The target is a DUF6894 family protein from Mesorhizobium sp. ES1-1.

Target sequence: MARYYFDYFDSEDVPIPDTDGADLPSFHAAKNEAVKALSGLAGDIRLNGRHRVLQFTIRDDGGRELCLVSLQLEVQPL

Starting nanobody, numbered sequentially along the chain: QVQLAESGGGLVQAGGSLRLSCAASGRTLKVLNVGWFRQAPGKERDFVAGILLVLTIKYYADSVKGRFTITRDNYKNTLYLQMDSLKPEDTAVYYCKGKYTDSEENYEIKVWGQGTLVTVSS

Modelled complex:
Amino acid sequence: MARYYFDYFDSEDVPIPDTDGADLPSFHAAKNEAVKALSGLAGDIRLNGRHRVLQFTIRDDGGRELCLVSLQLEVQPL
Amino acid sequence: QVQLAESGGGLVQAGGSLRLSCAASGRTLKVLNVGWFRQAPGKERDFVAGILLVLTIKYYADSVKGRFTITRDNYKNTLYLQMDSLKPEDTAVYYCKGKYTDSEENYEIKVWGQGTLVTVSS
């Protein structure tokens, strides 16, 4: 068990730093939770322009940024 | 469409506690993010605490961490802020804010409550 923090970024809103964190079995489990969360948000987002980014930055208990999980939506004219 | 109403503000002595409530009413939309902000006289509206519903991430301003606790009752659509160890610096109007979406209509809205006054006397 280790504690991980999921800092949230939405290109159309202010960033949300995770203050409490969550205890998870591993870093692999933390990544899976972030992917699952972003996938669940995919049907709820809207696109005001041609581009939107939703991201979690996963930090450990020491404050080290371990990875960034990103979901990007882009509509390109042809 | 969605309306937010805060309650539970009042006058309390330093070191005391209050519990604020924010009830959501009107059209039922999916909740993305809910939280509390506060504005002291002559100051900007500052973030206090929030819940991002995905992953149920709770986040707090440094000034209130360890003293304030945010919770939400999903059945009642009610957001709470438990404020313990209150200080005169916590004196402000407290506002509830929600971010909502309707995935079928594919839009997002941000809604503010009208505010509830908290006064902490020394």
């Amino acid at each position: 068990m280790a504690r991980y923090y999921f800092d949230y970024f939405d290109s159309e809103d202010v960033p949300i730093p995770d203050t409490d964190g969550a205890d998870l079995p591993s870093f692999h489990a933390a990544k899976n939770e972030a992917v699952k969360a972003l996938s669940g948000l995919a049907g709820d987002i809207r696109l005001n322009g041609r581009h939107r980014v939703l991201q979690f930055t996963i930090r450990d208990d020491g404050g080290r940024e371990l990875c960034l999980v990103s979901l990007q939506l882009e509509v390109q004219p042809l | 469409q969605v309306q937010l109403a805060e309650s539970g503000g009042g006058l309390v002595q330093a070191g005391g506690s209050l519990r604020l409530s924010c009830a959501a009413s009107g059209r039922t939309l999916k909740v993305l993010n809910v939280g509390w902000f506060r504005q002291a006289p002559g100051k900007e509206r500052d973030f206090v605490a929030g819940i991002l519903l995905v992953l149920t991430i709770k986040y707090y301003a440094d000034s209130v961490k360890g003293r304030f606790t945010i919770t939400r009752d999903n059945y009642k659509n009610t957001l709470y802020l438990q404020m313990d160890s209150l200080k005169p610096e916590d004196t402000a109007v407290y506002y509830c804010k929600g971010k909502y979406t309707d995935s079928e209509e594919n839009y997002e809205i941000k809604v503010w409550g009208q505010g509830t006054l908290v006064t902490v006397s020394s």

All structures and binding outcomes here are computed predictions, and none comes from an experiment.

## Design 1

Q: Should mutating the binder's leucine 32 to tyrosine, valine 54 to phenylalanine and leucine 55 to tryptophan be avoided?

A: Yes, predicted binding drops sharply, so the starting design remains the current lead. In CDR2, Val54 and Leu55 nestle against the target's Phe6, Glu33, Ala37, Leu41 and Phe56, while CDR1's Leu32 only grazes the target. The variant cannot be placed reliably, perhaps because the aromatic rings are too bulky.

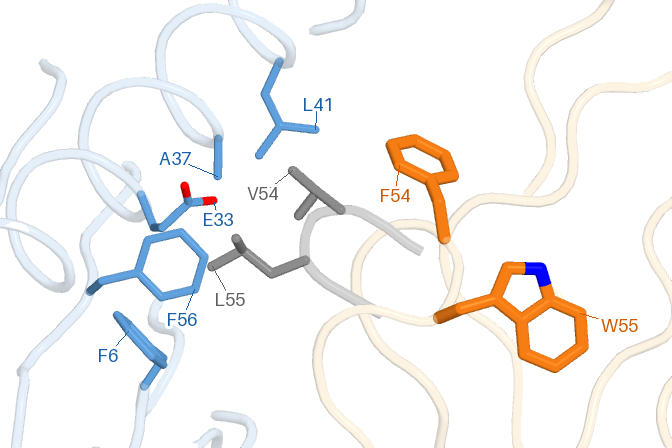
Valine 54 to phenylalanine and leucine 55 to tryptophan, overlaid on the earlier pose near target Phe6, Ala37 and Leu41, with old side chains gray, new ones orange and target residues blue. The close-ups each come from a single predicted structure, whose polar contacts are dashed; some don't hold up in repeat predictions, and the text doesn't count them.

## Design 2

Q: What verdict would you give asparagine 106 to aspartate with lysine 110 to tyrosine?

A: Favourable; predicted binding goes up, making this the current lead. In CDR3, Asp106 keeps asparagine's contact with the target's Arg46 and adds a salt bridge. Tyr110 hydrogen-bonds to the target's Asp13, which lysine only brushed. Either could account for the gain.

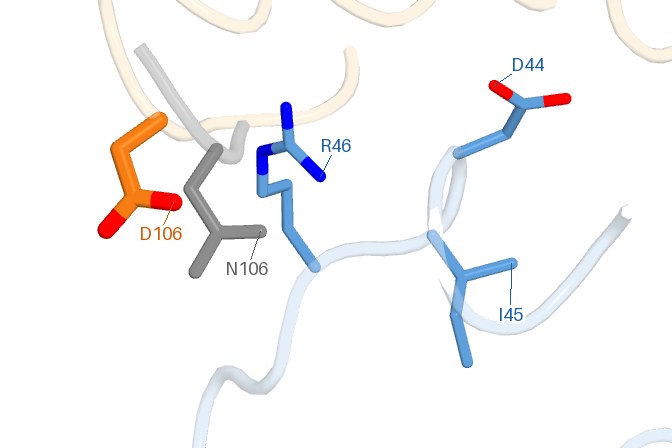
Asparagine 106 to aspartate, beside target Asp44, Ile45 and Arg46.

## Design 3

Q: Briefly, what is the expected effect of serine 103 to glutamate?

A: It is expected to enhance binding, and it joins the current lead. Both side chains merely skim the target's Arg46, so direct contacts don't explain this. Longer-range attraction between opposite charges might.

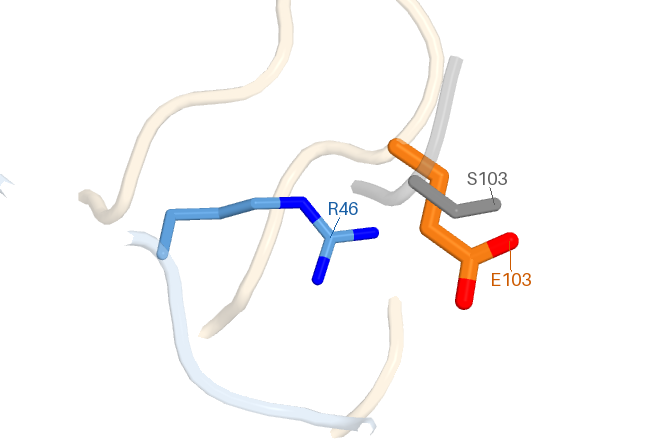
Serine 103 to glutamate, near target Arg46.

## Design 4

Q: Does leucine 53 to tryptophan push affinity up or down?

A: Far down, in the prediction. Neither side chain holds a lasting target contact, but the neighbours shift. Binder Leu52 loses target Ile16, Leu55 loses target Phe6, and Lys58 loses its backbone hydrogen bond to target Thr19. Binder Val54 and Tyr59 gain contacts, apparently too little to compensate. The large ring may distort CDR2.

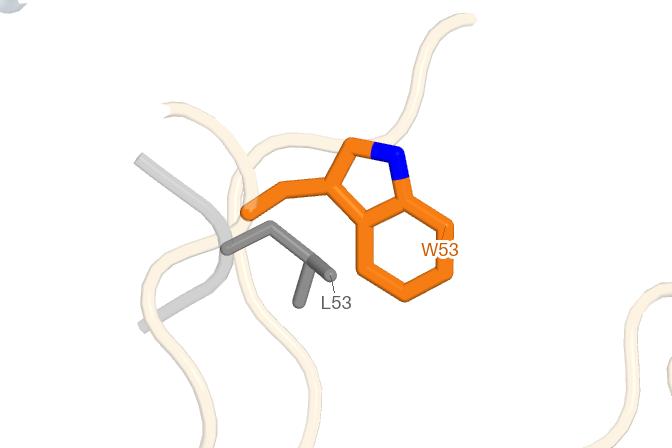
Leucine 53 to tryptophan, with no target residue close enough to draw.

## Design 5

Q: Is a variant with leucine 32 to isoleucine, isoleucine 57 to valine and tyrosine 59 to histidine predicted to be the better binder?

A: No, it is predicted comparable, and the current lead stays. The shorter Val57 keeps the target's Asp18 but gives up its Phe6 and Phe56. His59 trades target Ile16 for Pro17, while binder Ile32 and Val54 both pick up target Leu41. Gains and losses may cancel.

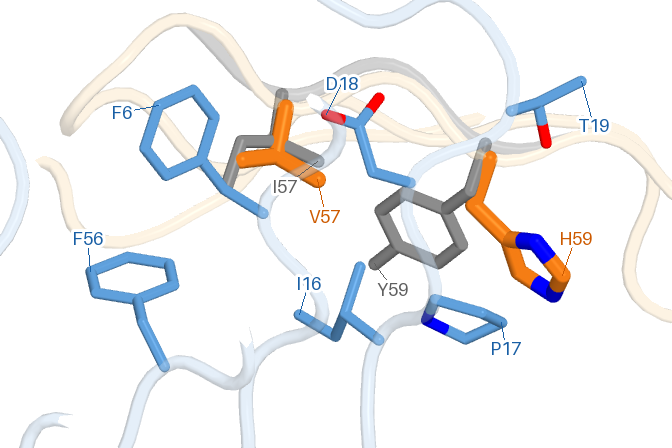
Isoleucine 57 to valine and tyrosine 59 to histidine, near target Phe6, Ile16, Pro17 and Asp18.

## Design 6

Q: Should we avoid combining valine 54 to threonine, isoleucine 57 to leucine and tyrosine 59 to arginine?

A: Yes, modelled binding falls steeply, and no dependable pose emerges. The original residues lie against the target's Ala37, Phe6, Phe56 and Ile16. A hydroxyl and a charge probably suit these greasy surfaces poorly, though no single mutation can be blamed.

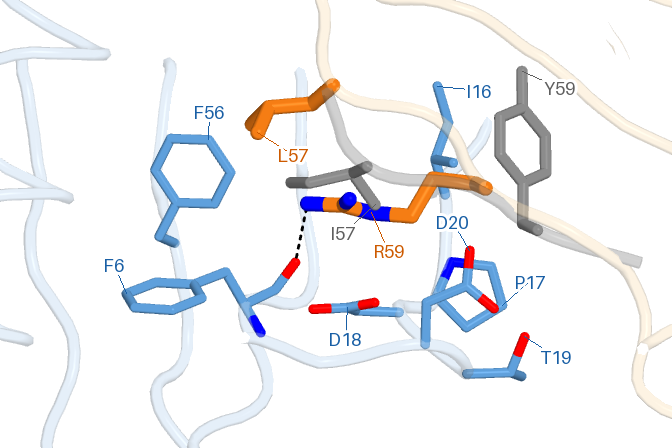
Isoleucine 57 to leucine and tyrosine 59 to arginine, near target Phe6, Ile16 and Phe56.

## Design 7

Q: What is the verdict on isoleucine 57 to valine alone?

A: Unfavourable; predicted binding goes down. One carbon shorter, valine no longer reaches the target's Phe6 and Phe56. Binder Leu52 also loses target Ile16, although Val54 gains target Leu41. Looser hydrophobic packing is a plausible cause.

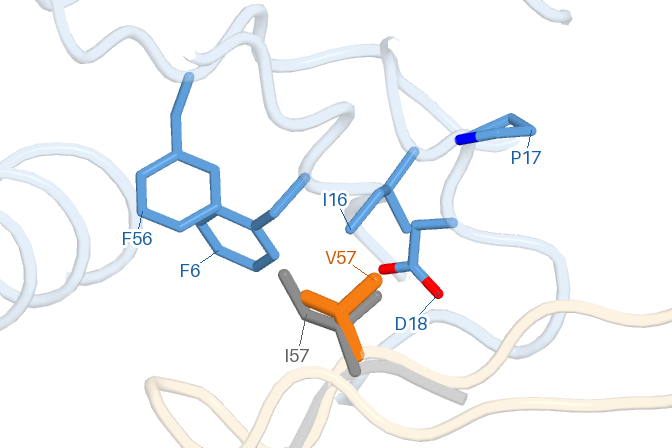
Isoleucine 57 to valine, near target Phe6, Asp18 and Phe56.

## Design 8

Q: What should we expect from leucine 52 to valine, tyrosine 59 to methionine and glutamate 108 to aspartate?

A: Binding is expected to diminish greatly, with the pose left uncertain. Binder Leu52 normally rests on the target's Tyr8, Ile16 and Phe56, and Tyr59 shares that Ile16. Binder Glu108 bonds to the target's Arg52 side chain and Arg46 backbone. The shorter replacements at 52 and 108 keep the chemistry but may lack the reach.

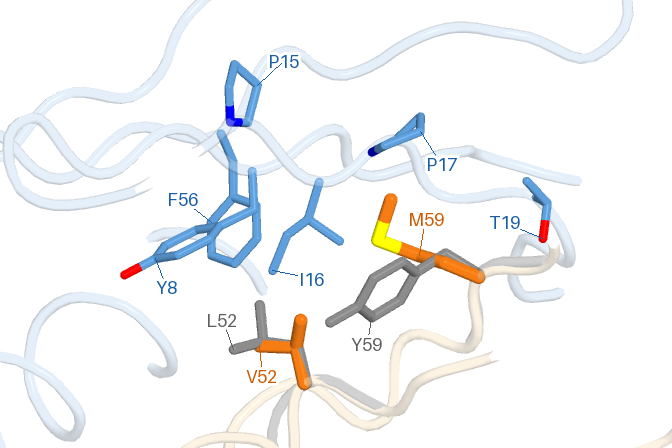
Tyrosine 59 to methionine and leucine 52 to valine, overlaid on the earlier pose near target Tyr8, Ile16 and Phe56.

## Design 9

Q: Which way does isoleucine 57 to valine with tyrosine 107 to alanine move affinity?

A: Down, by prediction. The contacts shift as in design 7, with Val57 losing both target phenylalanines. Binder position 107 only brushes the target's Arg46 before and after, so valine is the likelier cause.

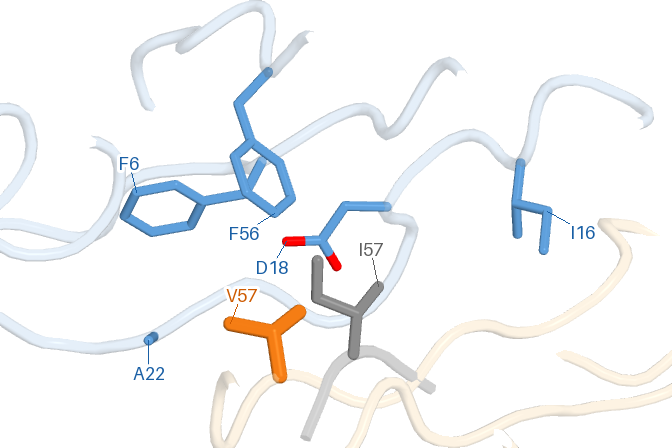
Isoleucine 57 to valine, near target Phe6, Ile16, Asp18 and Phe56.

## Design 10

Q: Do tyrosine 59 to histidine, glutamate 105 to leucine and tyrosine 107 to alanine make a better binder?

A: Yes, predicted better, and all three enter the current lead. His59 keeps the target's Ile16 and adds Pro17, while binder Glu108 now leans on target Ile45. Positions 105 and 107 make little or no contact either way. The smaller ring may fit this target loop well, but the credit cannot be divided.

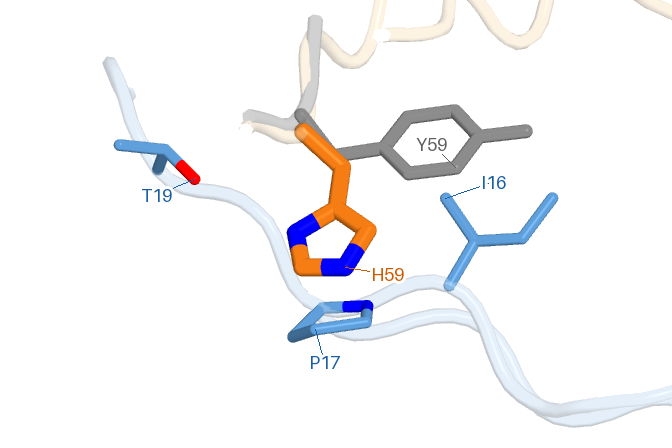
Tyrosine 59 to histidine, beside target Ile16, Pro17 and Thr19.

## Design 11

Q: On this background, should isoleucine 57 to valine be avoided?

A: Not necessarily; it is predicted neutral and is not kept. Valine loses the target's Phe6 and retains its Asp18. In the current lead, Ile57 already misses target Phe56, so there may be less to lose.

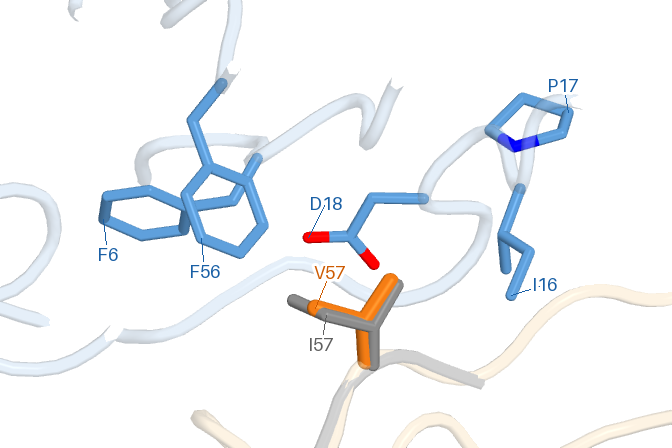
Isoleucine 57 to valine, with target Phe6, Asp18 and Phe56.

## Design 12

Q: How would you judge leucine 52 to serine, threonine 101 to serine, aspartate 106 to tyrosine and tyrosine 110 to tryptophan?

A: Very unfavourable; predicted binding plunges, and no convincing complex forms. The mutations put at risk Leu52's hydrophobic packing, Thr101's hydrogen bond to the target's Asp44 backbone, the salt bridge to target Arg46 and the hydrogen bond to target Asp13. Any of these could matter.

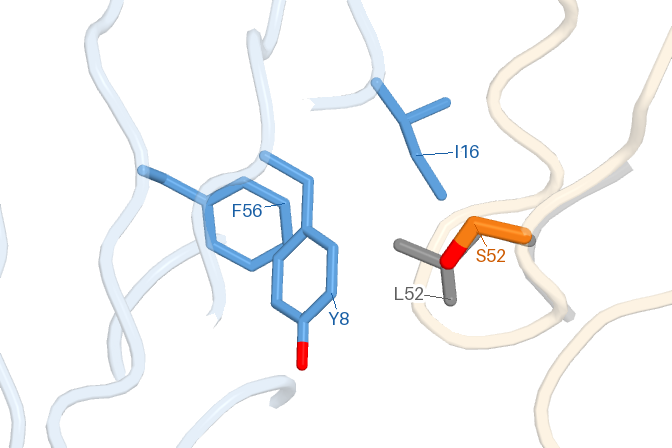
Leucine 52 to serine, near target Tyr8, Ile16 and Phe56.

## Design 13

Q: In short, what effect is expected from isoleucine 57 to arginine?

A: It is expected to diminish binding. Arginine forms a salt bridge with the target's Asp18 and touches Gly21, but leaves Phe6. Binder Leu52, Leu55 and Lys58 also lose their respective contacts with target Ile16, Glu33 and the Thr19 backbone. The charge pair seems not to repay that disruption.

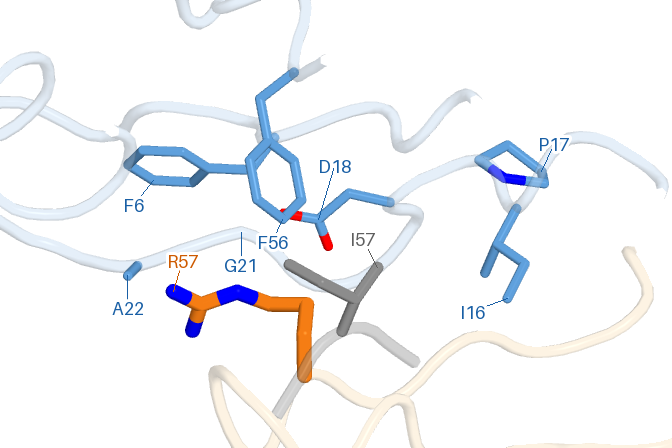
Isoleucine 57 to arginine, near target Phe6, Asp18 and Gly21.

## Design 14

Q: Does affinity rise or fall with valine 31 to proline, leucine 32 to isoleucine, isoleucine 57 to valine and histidine 59 to tyrosine?

A: It is predicted to fall a long way. Binder Ile32 and Tyr59 pack on target Asp44 and Asp18 respectively, but Val57 loses target Phe6 and Leu52 loses target Ile16. Binder Lys58 and Tyr60 lose contacts with target Thr19, though Lys65 gains a hydrogen bond there. Pro31 has no stable target contact, yet might bend CDR1.

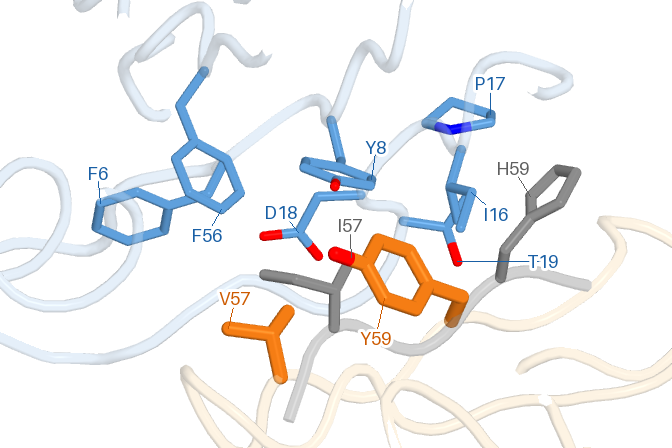
Histidine 59 to tyrosine and isoleucine 57 to valine, along target Ile16, Pro17, Asp18 and Thr19.

## Design 15

Q: Is isoleucine 57 to valine with tyrosine 100 to phenylalanine predicted to bind better?

A: No, it is predicted comparable, so the current lead stands. Val57 again keeps only the target's Asp18. Neither ring at position 100 engages the target, which may be why the hydroxyl seems dispensable.

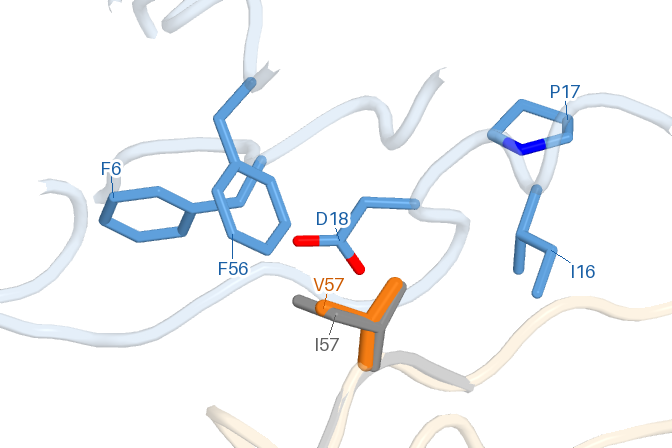
Isoleucine 57 to valine, beside target Phe6, Pro17 and Asp18.

## Design 16

Q: Should leucine 52 to asparagine, leucine 55 to tyrosine and isoleucine 57 to aspartate be avoided together?

A: Yes, computed binding drops drastically, leaving no trustworthy pose. The original side chains cover the target's Phe6, Tyr8 and Phe56. Polar groups are costly to bury there, and Asp57 could repel the target's Asp18.

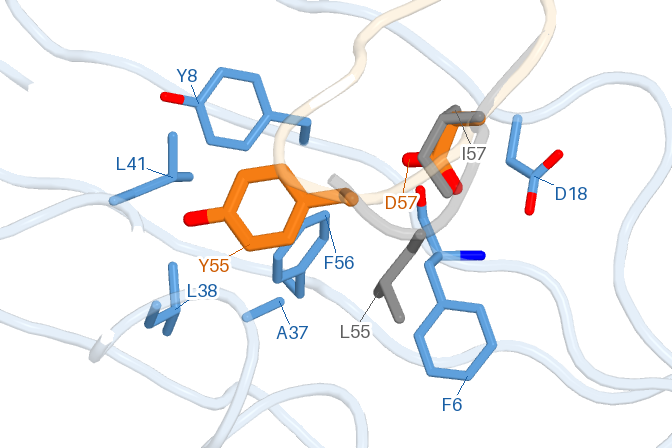
Leucine 55 to tyrosine and isoleucine 57 to aspartate, overlaid on the earlier pose near target Phe6, Asp18, Ala37 and Phe56.

## Design 17

Q: What verdict do lysine 30 to tyrosine, glutamate 103 to leucine, glutamate 108 to serine and tyrosine 110 to methionine earn?

A: Strongly unfavourable; predicted binding collapses, and the binder finds no clear position. The replacements cannot recreate Lys30's salt bridge to target Asp44, Glu108's to target Arg52 or Tyr110's hydrogen bond to target Asp13. The charge near target Arg46 goes too. Lost polar pairing is a likely explanation.

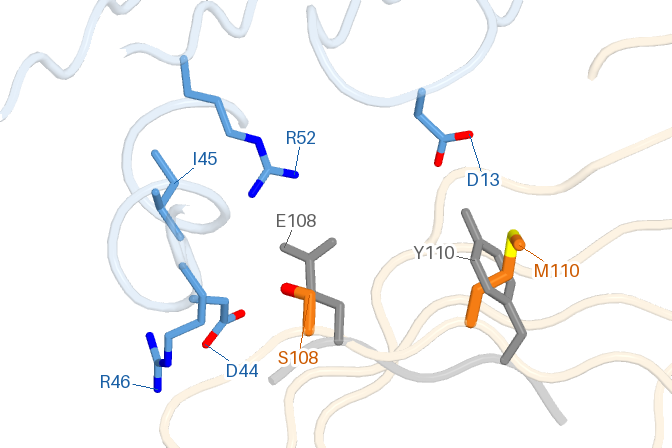
Glutamate 108 to serine and tyrosine 110 to methionine, near target Asp13, Arg46 and Arg52.

## Design 18

Q: What is the expected effect of leucine 32 to isoleucine alone?

A: Essentially none is expected, and it is not kept. These equally sized hydrophobic side chains both just graze the target's Leu41 and Asp44.

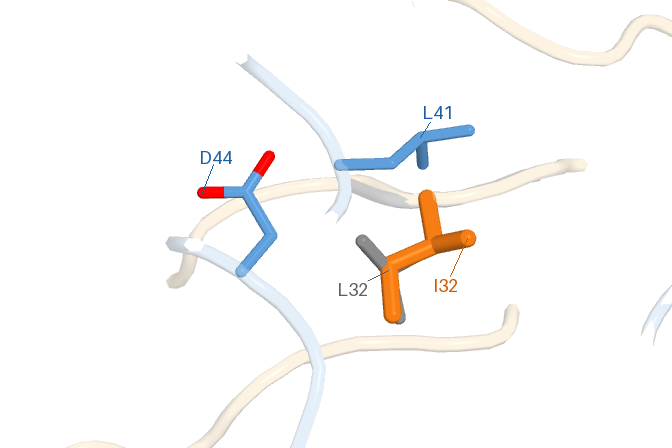
Leucine 32 to isoleucine, near target Leu41 and Asp44.

## Design 19

Q: Do leucine 32 to isoleucine, asparagine 33 to threonine, threonine 56 to serine and isoleucine 57 to valine push affinity up or down?

A: Up, in the prediction, and all four are kept. Binder positions 32, 33 and 56 still make little or no contact, and Val57 loses target Phe6. However, binder His59 gains a hydrogen bond to the target's Pro17 backbone. Ile32 and Val57 were each neutral alone on this background, so Thr33, Ser56 or the combination may help CDR2 settle.

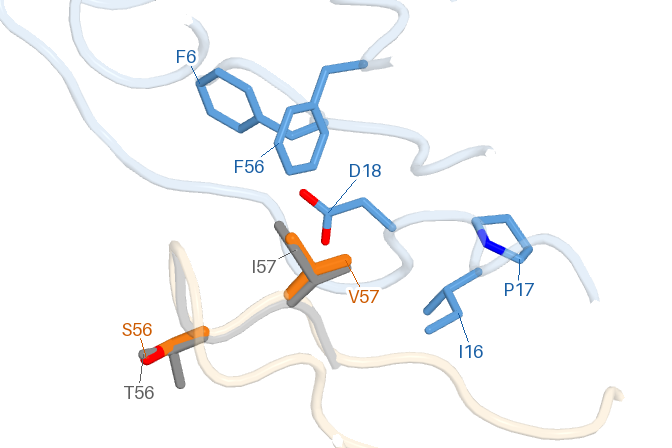
Isoleucine 57 to valine and threonine 56 to serine, near target Phe6, Pro17 and Asp18.

## What the predictions favour

Design 19 is the best overall, with a confidently modelled interface and much stronger predicted binding than the start. It combines the mutations of designs 2, 3, 10 and 19.

Final sequence: QVQLAESGGGLVQAGGSLRLSCAASGRTLKVITVGWFRQAPGKERDFVAGILLVLSVKHYADSVKGRFTITRDNYKNTLYLQMDSLKPEDTAVYYCKGKYTDEELDAEIYVWGQGTLVTVSS

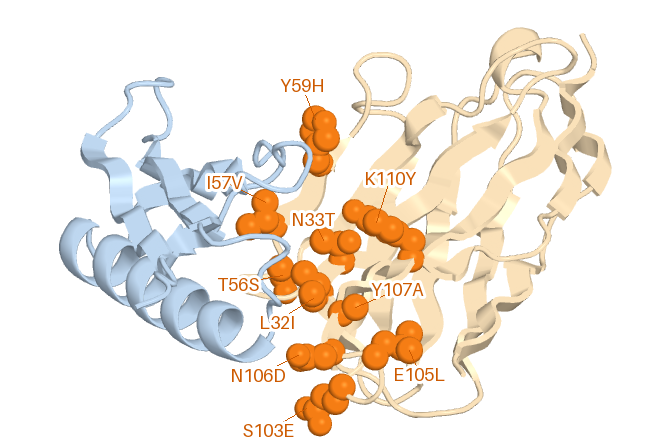
The final complex, with the target pale blue, the binder pale orange and side chains that differ from the start as orange spheres.

The predictions favour aliphatic side chains at binder positions 52, 54 and 55, covering the target's strand residues Phe6, Tyr8 and Phe56 and helix residues Ala37 and Leu41. Every design changing them fares far worse, although always alongside other mutations. Position 57 suits isoleucine or, depending on background, valine. Binder Lys58, His59 and Tyr60 follow the target loop from Pro17 to Asp20, hydrogen-bonding to it.

Around this core, they favour complementary polar groups: binder Lys30 and Thr101 at target Asp44, Lys99 at target Asp10 and Asp13, and Tyr110 at target Asp13. Acidic binder residues at 103, 106 and 108 suit the target's Arg46 and Arg52.

They disfavour bulky aromatics at binder positions 53 to 55, polar or charged replacements in CDR2's hydrophobic patch, and designs that shorten or remove CDR3's acidic side chains facing the target's arginines.